Mutating an antibody against mitomycin resistance protein

The starting design is an antibody Fv, with a heavy chain (HC) and a light chain (LC), modelled against a bacterial mitomycin resistance protein. All structures and binding effects here come from computation rather than measurement.

Target: MNPAKVDRARLHRLEDLPNIGKACAADLRLIGITTPAQLTGRDPYELYDLLCVATATRQDPCMIDVFVSIVRFMDGGPSQPWWAYTAERKARQAAQRQPSAR

Starting design: VH: EVQLVQSGAEVKKPGESLKISCKGSGYSSVVPGLGWVRQMPGKGLEWMGFIGFFFGDTNYAPSFQGQVTISADKSISTAYLQWSSLKASDTAMYYCARYRRGGKGGSSFSWGQGTLVTVSS VL: DIQMTQSPSSLSASVGDRVTITCRASQSIDDDLAWYQQKPGKAPKLLIYAASNLESGVPSRFSGSGSGTDFTLTISSLQPEDFATYYCQQGDDWPFTFGQGTKVEIK

Here is the predicted structure of the unmutated complex.
Amino acid sequence: MNPAKVDRARLHRLEDLPNIGKACAADLRLIGITTPAQLTGRDPYELYDLLCVATATRQDPCMIDVFVSIVRFMDGGPSQPWWAYTAERKARQAAQRQPSAR
Amino acid sequence: EVQLVQSGAEVKKPGESLKISCKGSGYSSVVPGLGWVRQMPGKGLEWMGFIGFFFGDTNYAPSFQGQVTISADKSISTAYLQWSSLKASDTAMYYCARYRRGGKGGSSFSWGQGTLVTVSS
Amino acid sequence: DIQMTQSPSSLSASVGDRVTITCRASQSIDDDLAWYQQKPGKAPKLLIYAASNLESGVPSRFSGSGSGTDFTLTISSLQPEDFATYYCQQGDDWPFTFGQGTKVEIK
């Protein structure tokens, strides 16, 4: 659903979530997420990894941003477009490629 | 091309316990989850529940919540359907099903061969 | 739960007839509707997914149409092997639900 149209009081289907269309709802069902309530407290990076495993395919990295948007929304955060989280993802991925600073 | 192989037919008496199984296999070793569908004699199809292997979460249809137990052993890609105390009304065909993501995002399923459970005095 | 209502519950037709089965959802399911064929003693077989998309290996005499609440399965020229019960299923919201079935008998 368009993030601007999301109504937290009317969450029934996966497609009622921000940034979730029919294709992404099917992806969530594939990894065992059938209701919005199942997203509370989940790790969006783990959801992405599981989707890659379930499809035997490396998914578009923007799917991580979509999963961040719906997990944070279900954890009480605002309804946001998925690209609001792209900078955060890229910063995390850059830190993971570098050895830990002491 | 994922094959779902169910355990054999069962003949039971009321009050007995039962656990039936469904094993997924195919080209990929990864089976993300399985569900169960009941078909009572001469009746239609009804979803009972679904278990995801990644999280172990079980989503029961409301009318089956607390009536059966769905569980899994993901190491062998196997789901189970279990009754603690069978009733004659549990006589039915039980199908396992695997969620299939359609090319257009539509929901569809691949089916096992079925397990006939007969419960009679 | 989304209720799915099929019509008719049964029908009889001759080989070569055009057969139409309808399915109505109690609320909009967009196009997330599947059609299954079930023969006695066998598991359901997928015919149509996403309302109108023919599953691989299914004969082209089968077609599906509709969106929203009203859907149709059509068999353009009924064959003897099409004797079966047909089910619609919505995949829009959990729990997924089936229509009560339509039994097709060949005269």

Numbering runs sequentially along each chain. Antibody residues carry HC or LC, and unprefixed residues are the target's.

HC CDR-H2 rests on a largely hydrophobic patch formed by Ile31, Ile33, Leu47 and Leu50, with CDR-H1 alongside. CDR-H3 lies against the helix bearing Ala26, Asp27 and Arg29, while LC aspartates pair with Arg13, Lys22 and Arg29. Each mutant is built on and compared with the baseline, the best design so far.

1. Does HC F54Y make this a weaker binder in the model? Yes, it is predicted to be weaker. HC Phe54 packs against Ile31 and Leu50, and the mutant has no reliable pose. The added hydroxyl may lack a partner in this arrangement, but there are no new contacts to check that against.

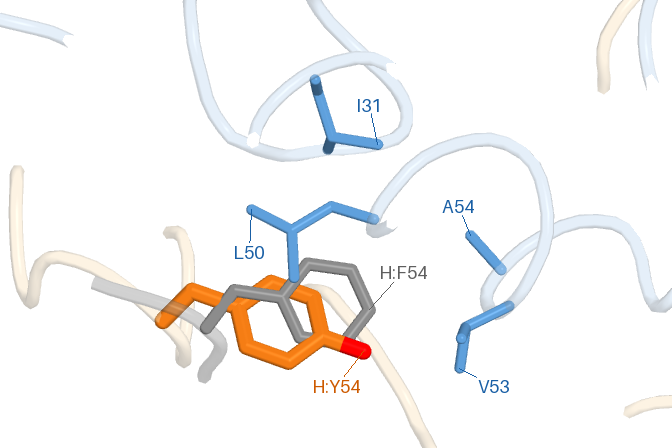
HC F54Y near Ile31, Leu50, Val53 and Ala54, with the old side chain gray, the new one orange and target residues blue. The close-ups each come from a single predicted structure, whose polar contacts are dashed; the text goes by what most predictions agree on, which may be fewer bonds.

2. What's the binding verdict on HC P32L? Favorable, with stronger predicted binding. In CDR-H1, the proline touches Leu30, whereas leucine reaches Ile31, Leu50 and Ala54, probably filling the hydrophobic patch better. Elsewhere, HC Phe50 picks up Thr34, HC Phe54 meets Glu46 and HC Arg101 meets Leu30. This mutant becomes the baseline.

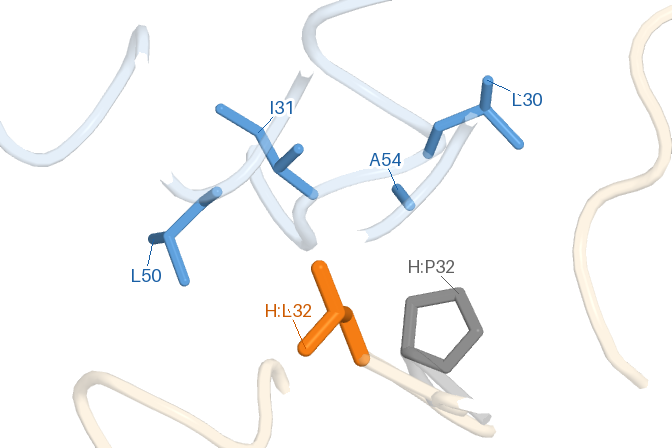
HC P32L with Leu30, Ile31, Leu50 and Ala54.

3. Is HC Y99W a neutral change for binding? No, it is predicted to be highly detrimental. HC Tyr99 in CDR-H3 lies against Ala26, Arg29 and Leu30. With tryptophan the model finds no convincing pose, so perhaps the larger ring cannot fit against this helix.

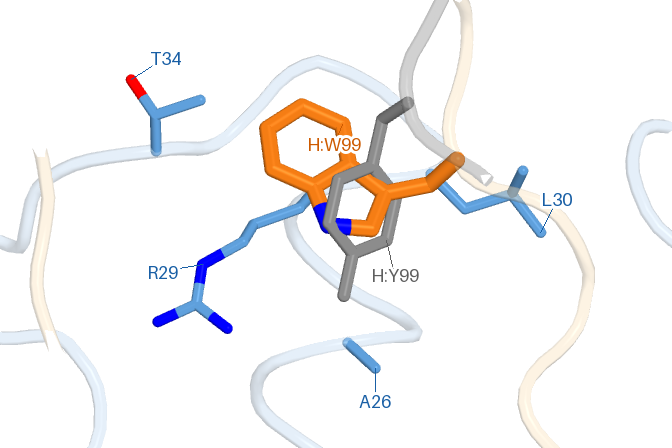
HC Y99W with Ala26, Arg29, Leu30 and Thr34.

4. Would swapping the baseline for HC F54Y + LC D92Y improve our hit? Yes, the prediction is an improvement. HC Tyr54 keeps the phenylalanine's packing on Glu46 and Leu50 and adds a hydrogen bond to Glu46. In CDR-L3, LC Tyr92 replaces a salt bridge to Arg13 with packing and hydrogen bonds to that residue. It gives up a backbone hydrogen bond to Arg29 but removes a negative charge near Glu15. HC Val30 also gains a backbone hydrogen bond with Val53, while HC Tyr99 leaves Ala26.

Both mutations carry forward, and neither can claim the credit alone. The contrast with mutant 1 suggests that HC Tyr54 depends on its context, which now includes HC Leu32 and LC Tyr92.

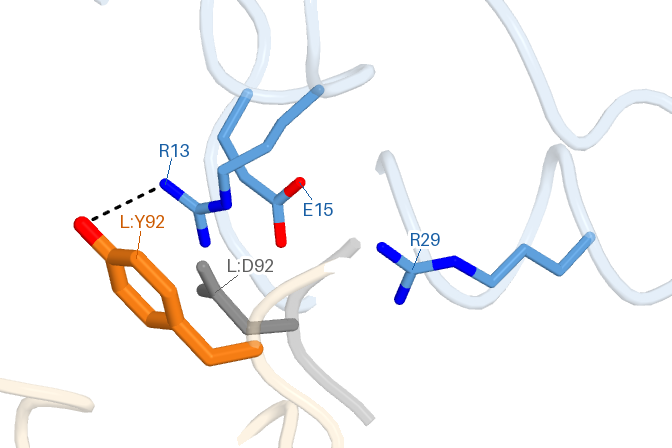
LC D92Y with Arg13, Glu15 and Arg29.

5. Could HC R101N cost the binder some of its grip? Yes, the modelled grip loosens sharply. HC Arg101 in CDR-H3 forms a salt bridge with Asp27, packs on Thr55 and hydrogen bonds to Gln59. Asparagine is shorter and uncharged, which may be why no dependable pose emerges.

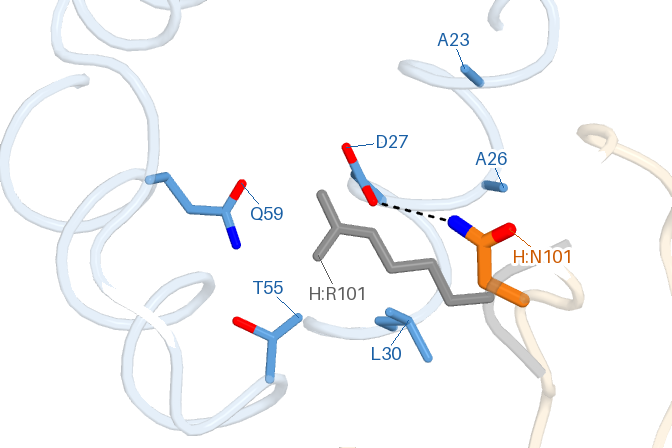
HC R101N with Ala23, Ala26, Asp27, Leu30, Thr55 and Gln59.

6. Might HC D57I + N59S make a weaker binder? Yes, much weaker by prediction. In CDR-H2, HC Asp57 pairs with Arg42 and touches Gln38, while HC Asn59 hydrogen bonds to Thr34. Isoleucine cannot form that salt bridge and serine may fall short of Thr34. The pose is uncertain, and either mutation could be responsible.

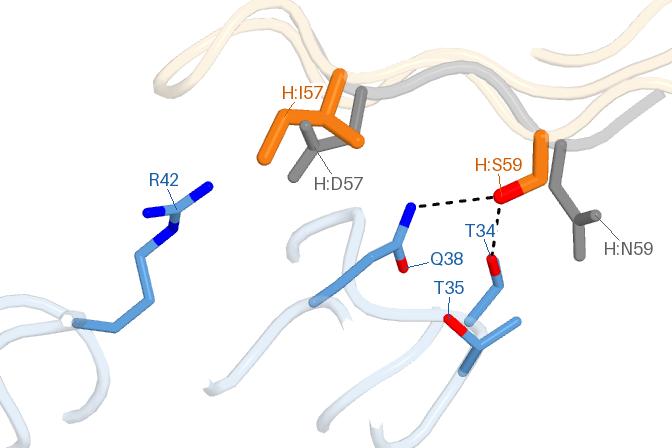
HC D57I + N59S with Thr34, Thr35, Gln38 and Arg42.

7. How does binding fare with HC R98P? Unfavorably, with a large predicted loss and no trustworthy pose. HC Arg98 only grazes Leu30 and Ala54, so direct contacts explain little. It sits at the base of CDR-H3, where proline could distort the backbone that positions the loop.

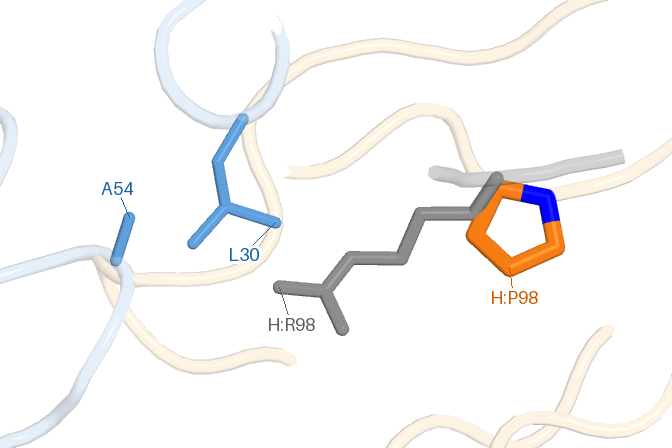
HC R98P overlaid on the baseline's pose, near Leu30 and Ala54.

8. Is LC D93Q neutral as far as binding goes? No, it is computed to be detrimental. LC Asp93 hydrogen bonds to His12 and packs on Arg13, whereas glutamine merely rests against His12. Neighboring LC Tyr92 also loses a hydrogen bond to Arg13. A short, acidic side chain seems to suit this basic loop better.

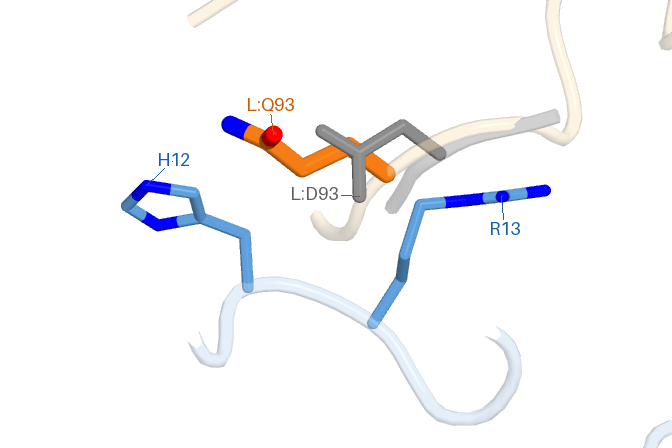
LC D93Q with His12 and Arg13.

9. Would HC Y99R + S107A improve on the baseline? No, the model shows a major setback and cannot settle on a pose. Both original CDR-H3 residues engage Arg29, HC Tyr99 by packing and HC Ser107 by a hydrogen bond. The mutant puts a positive charge near that arginine and removes the serine hydroxyl. Repulsion is plausible, though the two effects are not separated.

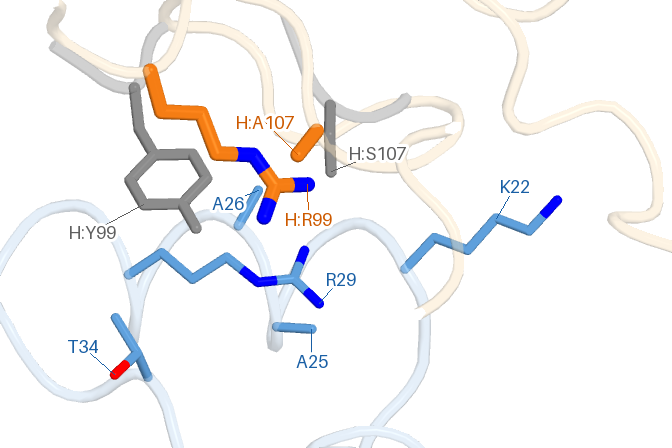
HC Y99R + S107A overlaid on the baseline's pose, with Lys22, Ala25, Ala26, Arg29 and Thr34.

10. Could HC F55M loosen the binder's hold? Yes, it is expected to loosen greatly. HC Phe55 in CDR-H2 nestles among Ile33, Arg42, Leu47 and Leu50, and methionine keeps only Arg42. Hydrophobicity alone appears insufficient here, as a flexible chain does not reproduce the ring's broad packing.

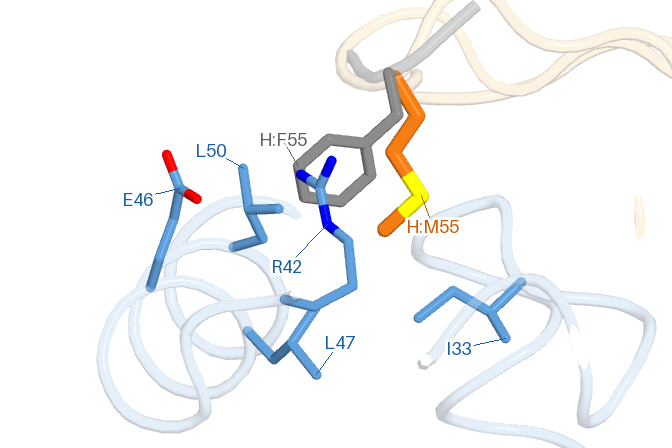
HC F55M with Ile33, Arg42, Glu46, Leu47 and Leu50.

11. Does HC S28K + N59Y leave us with a weaker binder? Yes, according to the prediction. HC position 28 in CDR-H1 just brushes Val53 and Ala56 as either serine or lysine. HC Tyr59 trades the asparagine's hydrogen bond to Thr34 for packing on Thr35. That trade may be the cost, but neither mutation is tested alone.

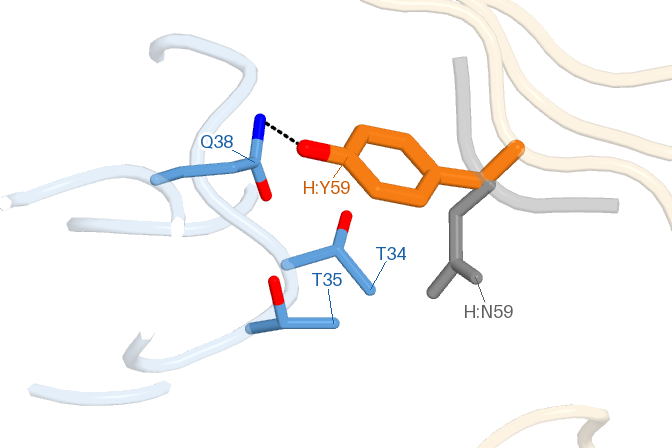
HC N59Y with Thr34, Thr35 and Gln38.

12. What's the verdict on HC Y99D + LC Y92Q? Very unfavorable, with far weaker predicted binding. The mutations remove the rings lying on Arg29 and Arg13, respectively, and no credible pose remains. Aspartate might seem a natural partner for Arg29, but this pair of polar replacements apparently cannot make up for the aromatic packing.

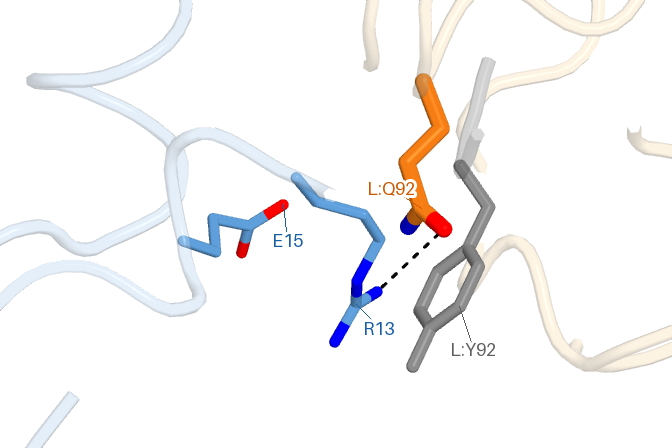
LC Y92Q with Arg13 and Glu15.

13. Is HC S107L a neutral change? No, it is predicted to be beneficial. The serine's hydrogen bond to Arg29 disappears, and leucine hardly touches that residue. Meanwhile, LC Asp32 gains a salt bridge with Lys22 and HC Phe50 packs on Gly32. The leucine's own contacts do not explain the gain, which may come from a small adjustment of the interface. This mutant becomes the baseline.

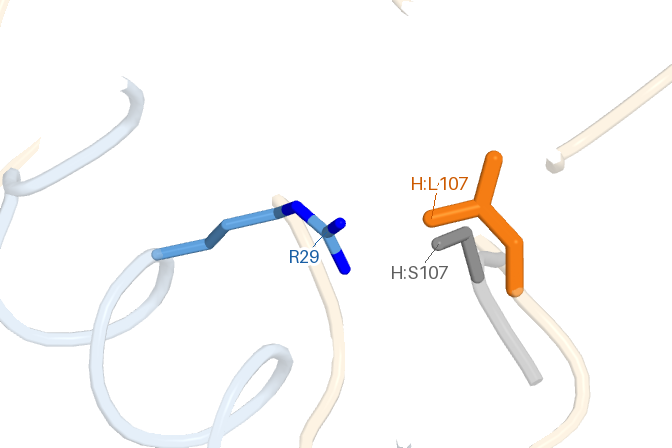
HC S107L beside Arg29.

14. Would switching to HC G52N + G106L improve our hit? No, it is a severe setback in the model. HC Gly52 in CDR-H2 skims the target's Gly32, and HC Gly106 in CDR-H3 has no lasting target contact. Neither replacement holds on to the target. The pose shifts, separating HC Ser29 from Thr55 and HC Phe50 from Gly32, and breaking HC Val30's backbone hydrogen bond with Val53. Replacing glycines may alter the loops' shapes.

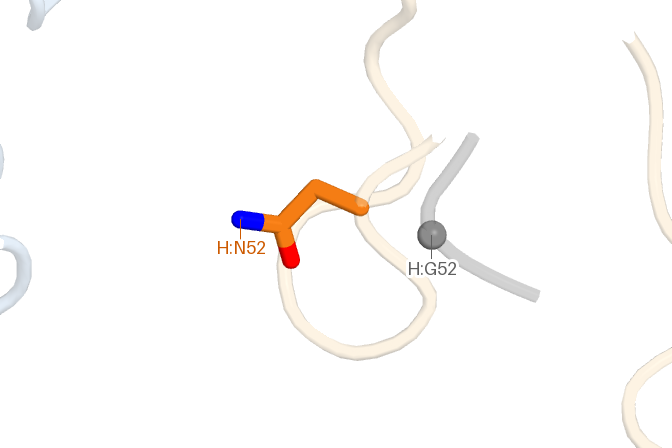
HC G52N with the baseline binder overlaid on the mutant's pose, and no target residue near enough to draw.

15. Could HC G52N alone cost some grip? No, the predicted grip stays about the same. Where glycine skims Gly32, asparagine packs on it and hydrogen bonds to the backbone of Ile31 and Gly32. Hydrogen bonds to Thr34, Thr35 and Gln38 appear elsewhere, but CDR-H1 loses contacts with Val53, Ala54 and Thr55, perhaps cancelling the gains. The baseline stays, and the loss in mutant 14 seems to come from HC G106L or the combination.

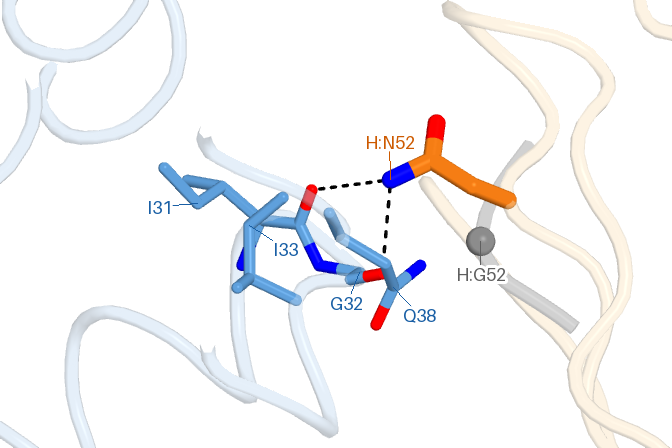
HC G52N with Ile31, Gly32, Ile33 and Gln38.

16. Might HC F55A weaken the binder? Yes, it is predicted to be far weaker. The phenylalanine spans Ile33, Arg42, Glu46, Leu47 and Leu50, while alanine scarcely reaches Arg42. The pose moves, and HC Asp57 loses its salt bridge to Arg42. Together with the methionine result, this suggests that the ring anchors CDR-H2.

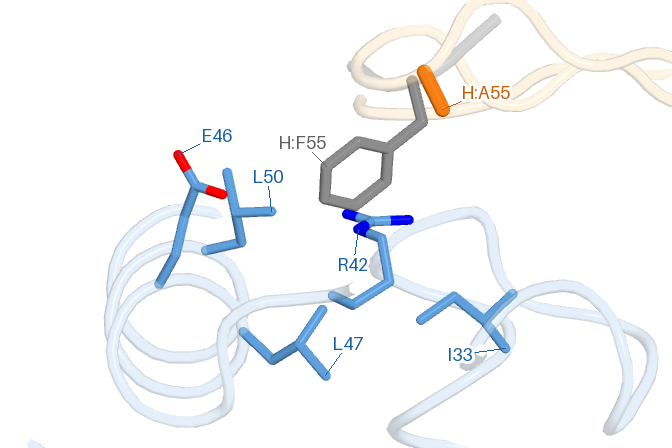
HC F55A with Ile33, Arg42, Glu46, Leu47 and Leu50.

The best design is mutant 13, carrying HC P32L + F54Y + S107L and LC D92Y. It has a confidently modelled interface and is predicted to bind far better than the start.

Final design: VH: EVQLVQSGAEVKKPGESLKISCKGSGYSSVVLGLGWVRQMPGKGLEWMGFIGFYFGDTNYAPSFQGQVTISADKSISTAYLQWSSLKASDTAMYYCARYRRGGKGGLSFSWGQGTLVTVSS VL: DIQMTQSPSSLSASVGDRVTITCRASQSIDDDLAWYQQKPGKAPKLLIYAASNLESGVPSRFSGSGSGTDFTLTISSLQPEDFATYYCQQGYDWPFTFGQGTKVEIK

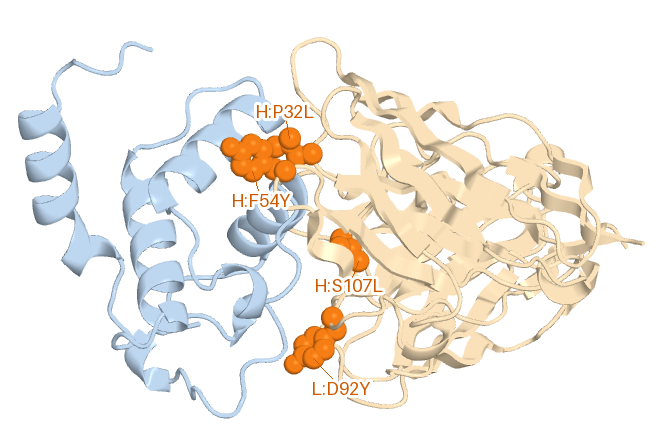
The final complex, with the target pale blue, the binder pale orange and side chains that differ from the start as orange spheres.

For this target, the predictions favor filling the hydrophobic patch around Leu50 with HC Leu32 and HC Phe55. HC Tyr54 fits at its edge, reaching Glu46, though it is favored only in the company of other mutations. The target's arginines suit tyrosine rings, with HC Tyr99 on Arg29 and LC Tyr92 on Arg13. Nearby, leucine is preferred to serine at HC 107.

Around that packing, the predictions favor polar partners: HC Arg101 for Asp27, LC Asp93 for His12 and Arg13, and probably HC Asp57 for Arg42 and HC Asn59 for Thr34. LC Asp31 and LC Asp32 pair with Lys22, although neither is mutated here. The changes to avoid are losing the ring at HC 55, enlarging the one at HC 99, giving up arginine at HC 101 or aspartate at LC 93, putting proline at HC 98, and probably adding bulk at HC Gly106.